The chemical problem at this site was how to cover exposed leucines and alanines while accommodating the glutamates and arginines around them. The target was a MerR family transcriptional regulator from Solirubrobacterales, possibly a single domain of it, and the binder was an 85-residue minibinder. All structures and changes in binding described here were computed predictions, unconfirmed by measurement.

Target sequence: MEEHITVAEVARRTEFAVSHIRYYERAGLLPHPLRIGRQLRYPISVLDRIRGIAEAREAGLSLAEIRELSELRERLAARRPMAVAHRPAR

Starting binder: DSRRYIRLVREVAREFAARVMRRLLRRAARGGPPEEEEEEEELPPPPEEPPAAAAAASEPPTPETARSAYRKSYRFLAGDFMNSQ

The two are predicted to dock like this:
Amino acid sequence: MEEHITVAEVARRTEFAVSHIRYYERAGLLPHPLRIGRQLRYPISVLDRIRGIAEAREAGLSLAEIRELSELRERLAARRPMAVAHRPAR
Amino acid sequence: DSRRYIRLVREVAREFAARVMRRLLRRAARGGPPEEEEEEEELPPPPEEPPAAAAAASEPPTPETARSAYRKSYRFLAGDFMNSQ
Repeated sequence: MEEHITVAEVARRTEFAVSHIRYYERAGLLPHPLRIGRQLRYPISVLDRIRGIAEAREAGLSLAEIRELSELRERLAARRPMAVAHRPAR
Repeated sequence: DSRRYIRLVREVAREFAARVMRRLLRRAARGGPPEEEEEEEELPPPPEEPPAAAAAASEPPTPETARSAYRKSYRFLAGDFMNSQ
């Protein structure tokens, strides 16, 4: 069960503007938030994603290139070997 | 097996870093305004970006740029699989 936090908390913890976080979400770089009342809440893992995006941008990657990396990661993850007798929930 | 998967991830990361370097080199060779990327979606312009990203885009790429692009691509692709690689 993953903790969800408000977009305001994401902004405080990452030092990003709320509009910047919403932009990344709309670009498909962040997971979809949950709607609780009038507030959007993101899974706490979004903090690591935002930090990763910022580091990639610093290295010269464009947002389009970061989106391609996310797609490639999903394709590679489908090929990930099961190194142990551990079975994921699917 | 894990070695084959890691080799694949490295190969993809190298290929992607080469694409990024080609884009950056073409941009620097033009010496003009950045070539407009083809947007996959009609998104509004991003809000003000951190200065580090703008500074990196304004400089010609170096061998360090290539290594950094490879490392970041590899970390991104490997994700939690390697965790501390």

In the starting model, the binder's first helix ran along target Leu61, Glu65, Glu68, Leu69 and Leu76, its third helix met some of the same leucines, and a long loop crossed target His20, Tyr23 and Ala27. Each candidate carried one or more swaps in the binder and was compared with the parent, the best design up to that point.

The first candidate carried A69V in the third helix, where alanine grazed target Leu61. The modelled interface improved, and Val69 was kept. Valine packed against that leucine, its extra methyl groups probably filling space that alanine left open. Binder Phe16 also gained contact with target Leu72.

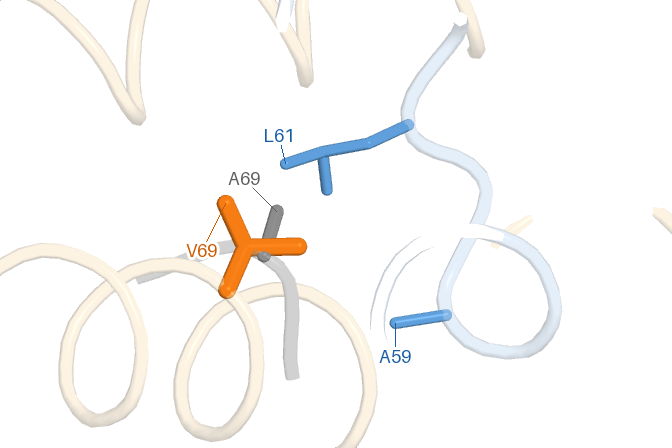
A69V beside target Ala59 and Leu61, with the old side chain in gray, the new one in orange and target residues in blue. Throughout, dashed lines are the polar contacts of just the one model drawn; the text follows the consensus of the predictions, so the two can differ.

P46Y replaced a loop proline that rested on target Tyr23. The score was essentially unchanged, so the parent stayed. Tyrosine kept that contact and reached target Leu63, but covering more surface brought no evident benefit.

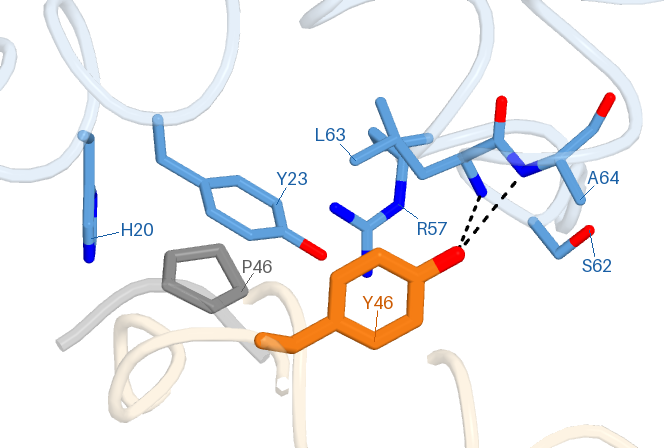
P46Y with nearby target residues, including His20, Tyr23 and Leu63.

F16Q, V20F and R23E came together in the first helix. Phe16 lay across target Leu61, Glu65, Glu68, Leu69 and Leu72, and Val20 touched Leu61 and Glu65. Arg23 formed a salt bridge with target Glu65 and a hydrogen bond to the backbone of Gly60. This candidate was far inferior by the score and was dropped. It could not be placed reliably on the target. Losing the ring, crowding position 20 or setting an acid beside Glu65 could each have contributed.

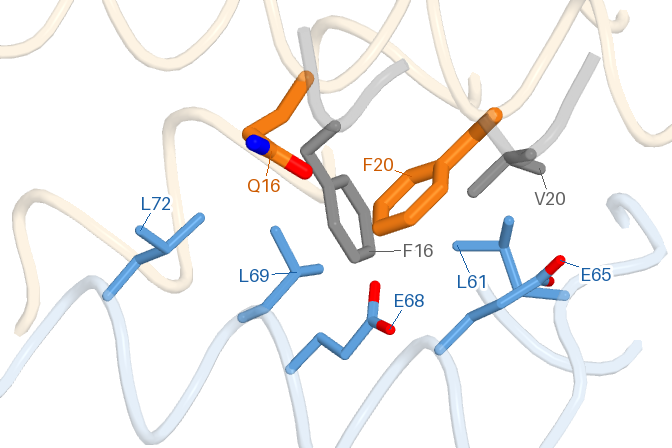
F16Q and V20F with target Leu61, Glu65, Glu68, Leu69 and Leu72.

The next candidate combined E39A, P46I and V69A. Glu39 skimmed target Ser62 and Ala64, Pro46 sat on Tyr23, and Val69 sat on Leu61. The set was predicted to impair binding and was rejected. Ala39 made no lasting contact, Ile46 spread over target His20, Tyr23, Tyr24 and Leu63, and Ala69 lost its grip on Leu61. Undoing the earlier valine gain was a plausible cause, though the loop swaps could not be excluded.

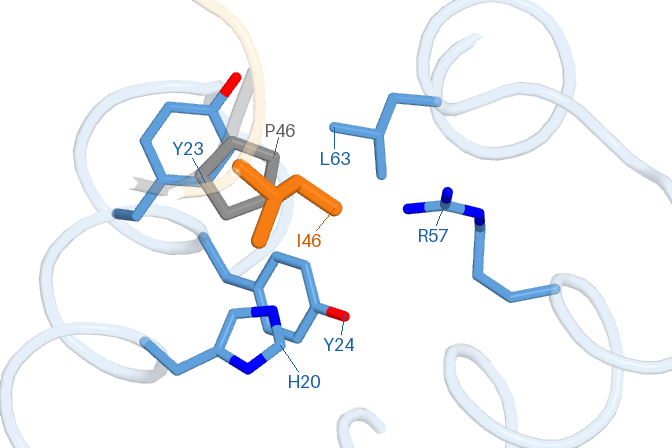
P46I among target His20, Tyr23, Tyr24, Arg57 and Leu63.

E48R reversed the charge of a loop residue with no persistent target contact. Predicted binding stayed level, and the swap was not adopted. Arginine found no partner either.

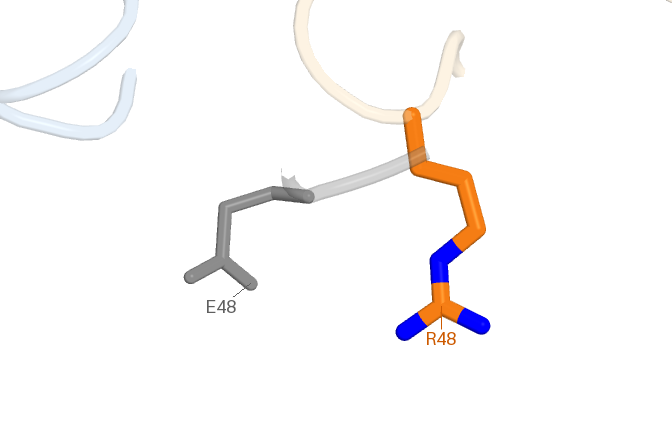
E48R, with the old binder overlaid on the new pose and no target residue near enough to draw.

D1E lengthened the binder's N-terminal residue, which brushed target Pro81. The candidate scored about the same and was set aside. Glutamate brushed target Arg87 instead, apparently trading one marginal contact for another.

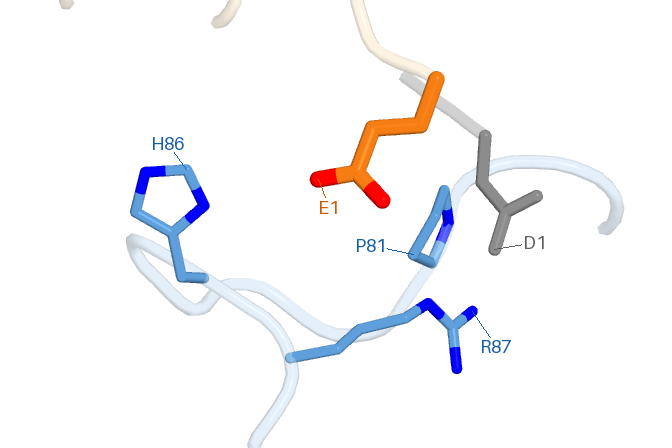
D1E near target Pro81, His86 and Arg87.

K72F changed a third-helix lysine that, in this parent, only just reached target Glu55. The swap was predicted to improve binding and was carried forward. The ring packed against target Glu55, Ala56, Ala59, Leu61 and Leu69. This largely nonpolar patch probably suited a flat hydrocarbon better than a flexible, charged chain. The gain came even though binder Val69 lost its packing on Leu61 and Glu49 lost a salt bridge to target Arg57.

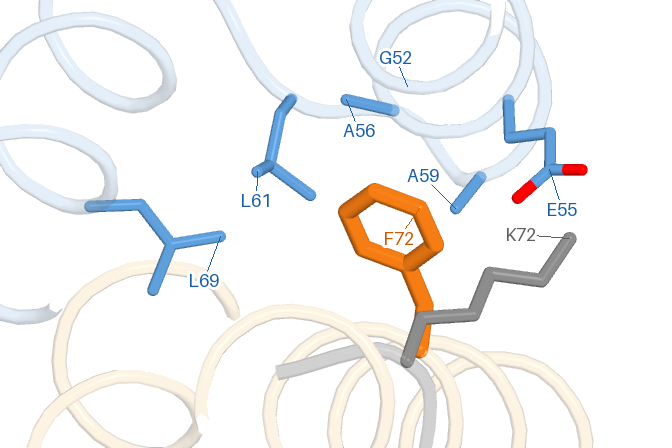
K72F among target Gly52, Glu55, Ala56, Ala59, Leu61 and Leu69.

R23M altered the arginine that engaged target Glu65 and the Gly60 backbone. The modelled interface deteriorated sharply, and the parent was retained. No trustworthy pose emerged. Methionine offers a long chain but no charge or side-chain hydrogen-bond donor, so this lone swap suggested that the guanidinium group anchored the helix.

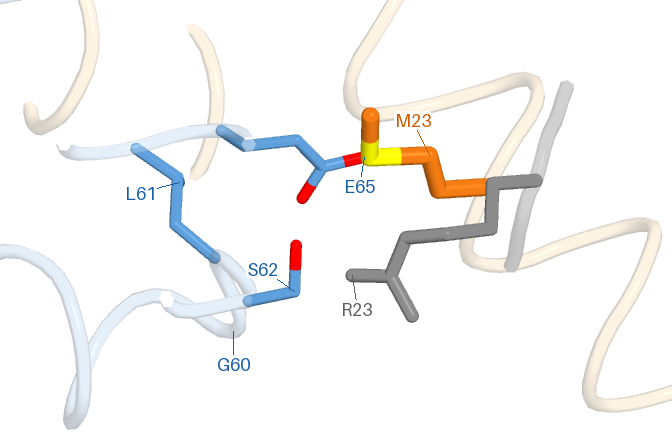
R23M, overlaid on the earlier design's pose, with target Gly60, Leu61, Ser62 and Glu65.

A56I enlarged a second-helix residue that had no regular contact with the target. The score hardly moved, and the parent kept its alanine. Isoleucine also stayed clear of the target in this model.

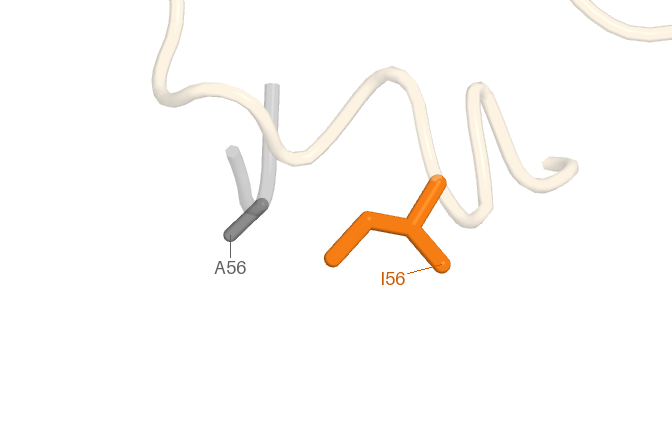
A56I, with the old binder overlaid on the new pose and no target residue within drawing range.

Y5Q, V20L and P46Y were tried together. Tyr5 packed against target Leu76, Arg79, Arg80 and Pro81 and hydrogen-bonded to the Leu76 backbone. Val20 touched target Leu61 and Glu65, and Pro46 touched His20 and Tyr23. The combination was predicted to impair binding severely and was discarded. The binder shifted: Gln5 made only glancing contacts, and Arg23 lost its bond to target Gly60. Leu20 kept valine's partners, while Tyr46 met target His20 and Tyr24. Since P46Y alone had been neutral in an earlier parent, losing the Tyr5 ring was a likely cause, although V20L was never separated from it.

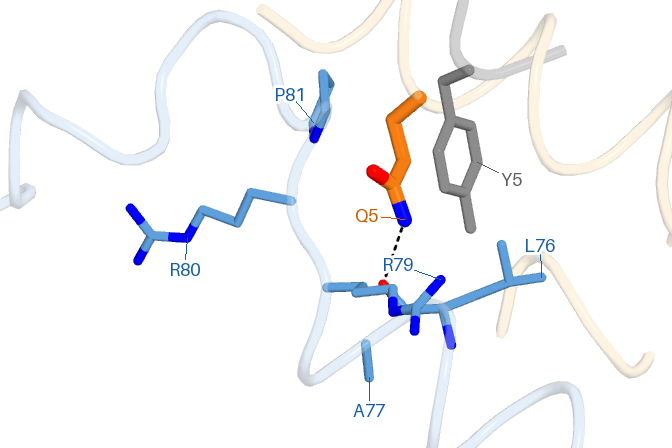
Y5Q with target Leu76, Ala77, Arg79, Arg80 and Pro81.

Another candidate brought V9I, P44G and G79R. Val9 packed on target Leu76, the Pro44 backbone hydrogen-bonded to target Tyr23, and Gly79 had no stable partner. It was superior by the score and became the parent. The new contacts offered little explanation: Ile9 and Gly44 touched the target only lightly, and binder Arg79 sat near the like charge of target Arg73. The salt bridge from binder Glu49 to target Arg57 did return, but no single swap could be credited.

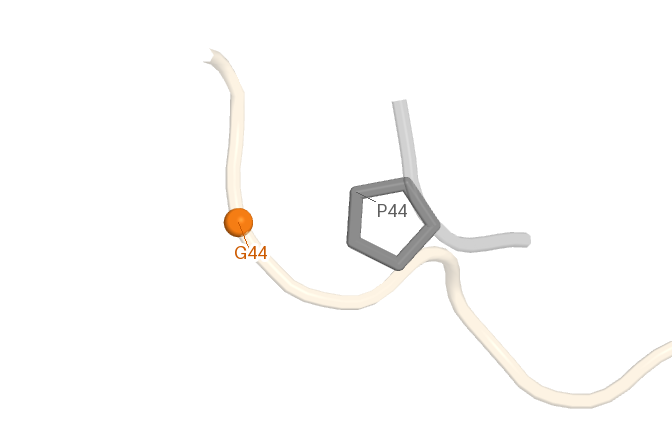
P44G, with the old binder overlaid on the new pose and no target residue close enough to show.

D1S, A56I and S68R followed. Asp1 grazed target Pro81, while Ala56 and Ser68 made no sustained contact. The modelled interface improved, and all three were kept. Ser1 still grazed Pro81, Arg68 just reached target Ala59, and Ile56 now packed on target Glu58. That packing may have helped, but A56I alone had made no difference earlier, so any benefit probably depended on the accompanying changes.

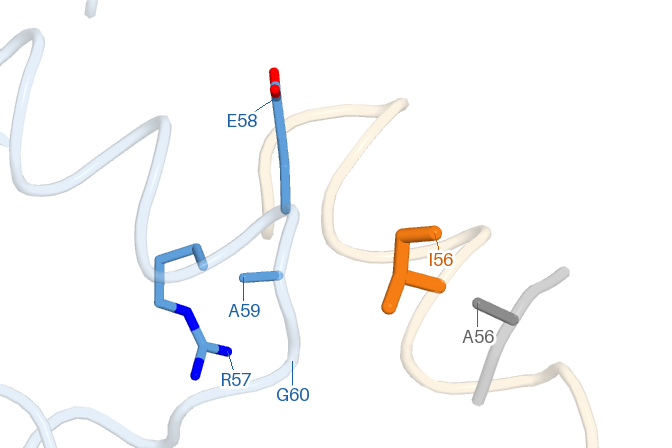
A56I beside target Arg57, Glu58, Ala59 and Gly60.

E35P changed a loop glutamate that lay away from the target. No real change in binding was predicted, and the swap was left behind. Proline restricts the backbone, but here it too made no lasting contact.

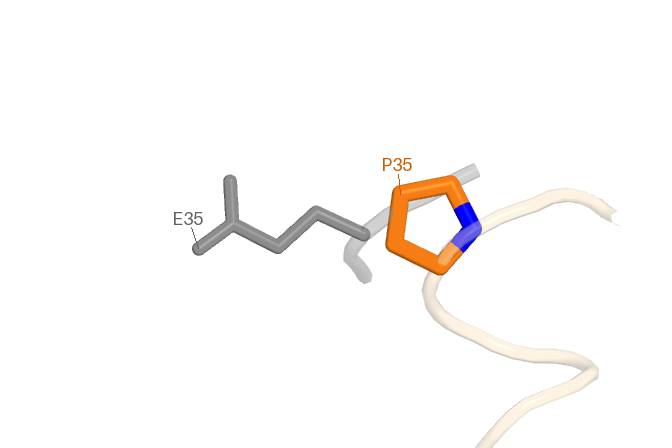
E35P, with no target residue near enough to draw.

F16I, R23I and I56L altered the ring lying over target Leu61, Leu69 and Leu72, the arginine paired with target Glu65, and the isoleucine on target Glu58. By the score this candidate was greatly inferior, and it was abandoned. Its placement was too uncertain to assign contacts. Removing Arg23 could have sufficed, as it had with methionine, so the other swaps could not be judged.

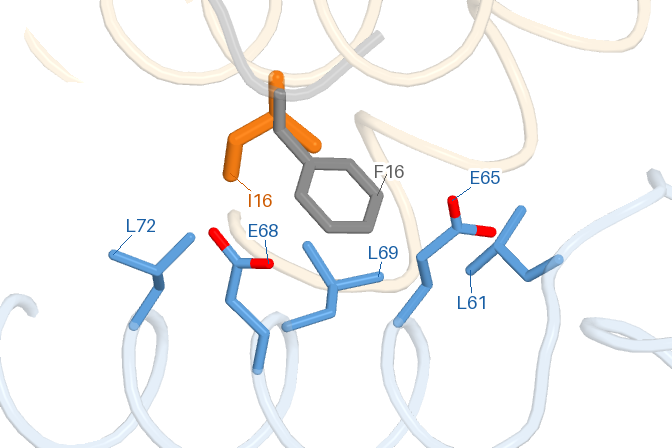
F16I, overlaid on the earlier design's pose, with target Leu61, Glu65, Glu68, Leu69 and Leu72.

V12I added a carbon to a first-helix residue packed on target Leu72 and Leu76. The modelled interface held steady, and valine stayed. Isoleucine touched the same leucines, suggesting that either branched side chain fitted.

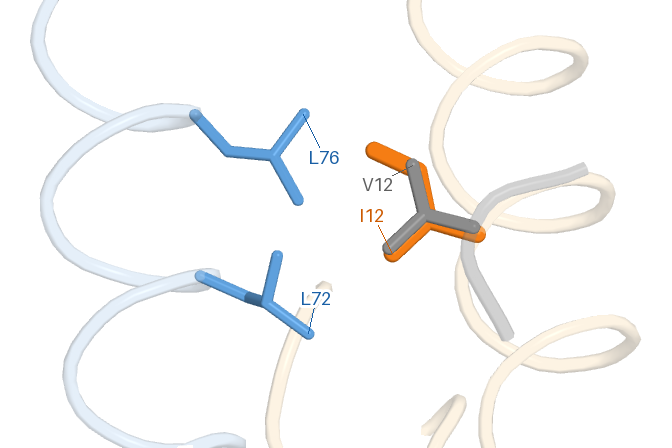
V12I against target Leu72 and Leu76.

L43T, I56E and F76Y were combined next. Leu43 packed on target Tyr23, Arg26 and Ala27, Ile56 on Glu58, and Phe76 on Leu69, Ser70 and Arg73. The modelled interface deteriorated, so none was kept. Tyr76 preserved the ring's contacts and added a hydrogen bond to target Arg73. However, Thr43 scarcely reached target Tyr23, Glu56 left Glu58, and binder Pro46 and Pro47 each lost some packing. The loss of nonpolar contact may have outweighed the new polar bonds.

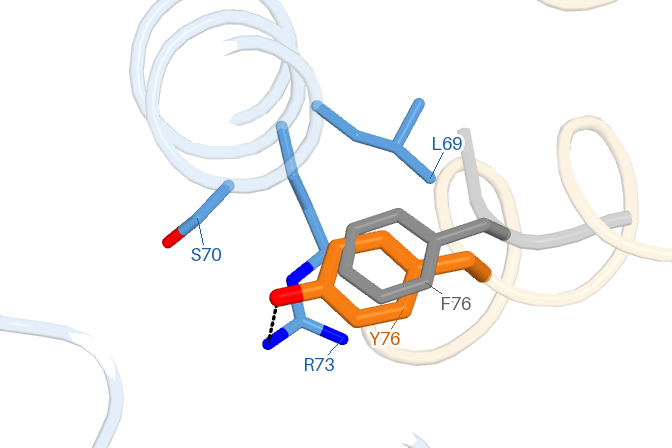
F76Y with target Leu69, Ser70 and Arg73.

F16W, E48M and R75L changed the ring over the target's leucines, a loop glutamate that brushed target His20, and a third-helix arginine without a steady partner. Binding was predicted to be impaired, and the parent stood. Trp16 kept target Glu65, Glu68 and Leu69 but lost Leu61 and Leu72, while Met48 and Leu75 made no consistent contact. The larger ring may have fitted poorly, though it was not tested alone.

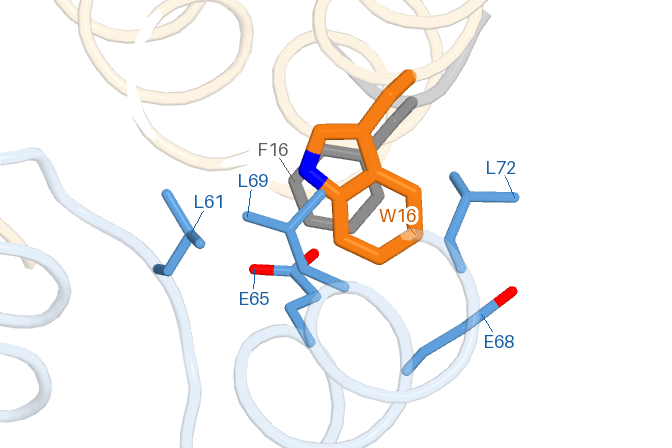
F16W with target Leu61, Glu65, Glu68, Leu69 and Leu72.

The best design overall carried D1S, V9I, P44G, A56I, S68R, A69V, K72F and G79R. It was far superior to the start by the score, and its interface was predicted with confidence.

Final binder: SSRRYIRLIREVAREFAARVMRRLLRRAARGGPPEEEEEEEELGPPPEEPPAAAAIASEPPTPETARRVYRFSYRFLARDFMNSQ

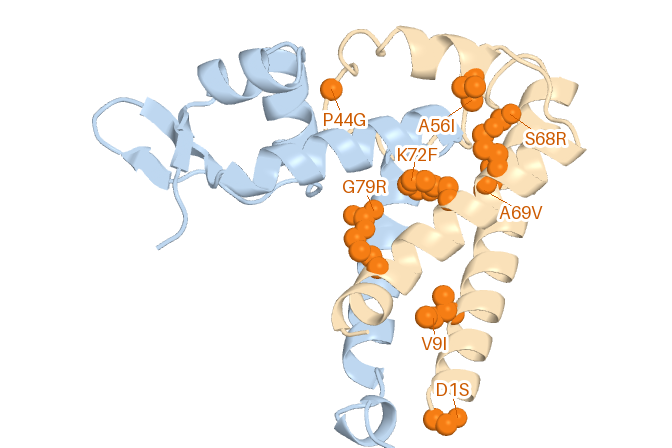
The whole final complex, with the target in pale blue, the binder in pale orange and side chains that differ from the start as orange spheres.

For this target, the predictions favored nonpolar packing on the leucines, secured by a polar anchor. The clearest preferences were arginine at binder position 23, facing target Glu65 and Gly60, and phenylalanine at 72, covering target Ala56, Ala59, Leu61 and Leu69. Valine was preferred to alanine at 69, at least before Phe72 arrived. Evidence from combined swaps also favored keeping binder Tyr5 near target Leu76 and Pro81, Phe16 across the central leucines, and Leu43 on target Tyr23 and Ala27. Binder position 12 accepted valine or isoleucine, while Arg19, Phe76 and Leu77 supplied further contacts that were never probed individually.

The predictions argued most strongly against replacing Arg23, and more tentatively against resizing Phe16 or making positions 5 and 43 smaller and more polar. Single swaps at the binder's N-terminus or at loop positions 35, 46 and 48 offered no predicted gain.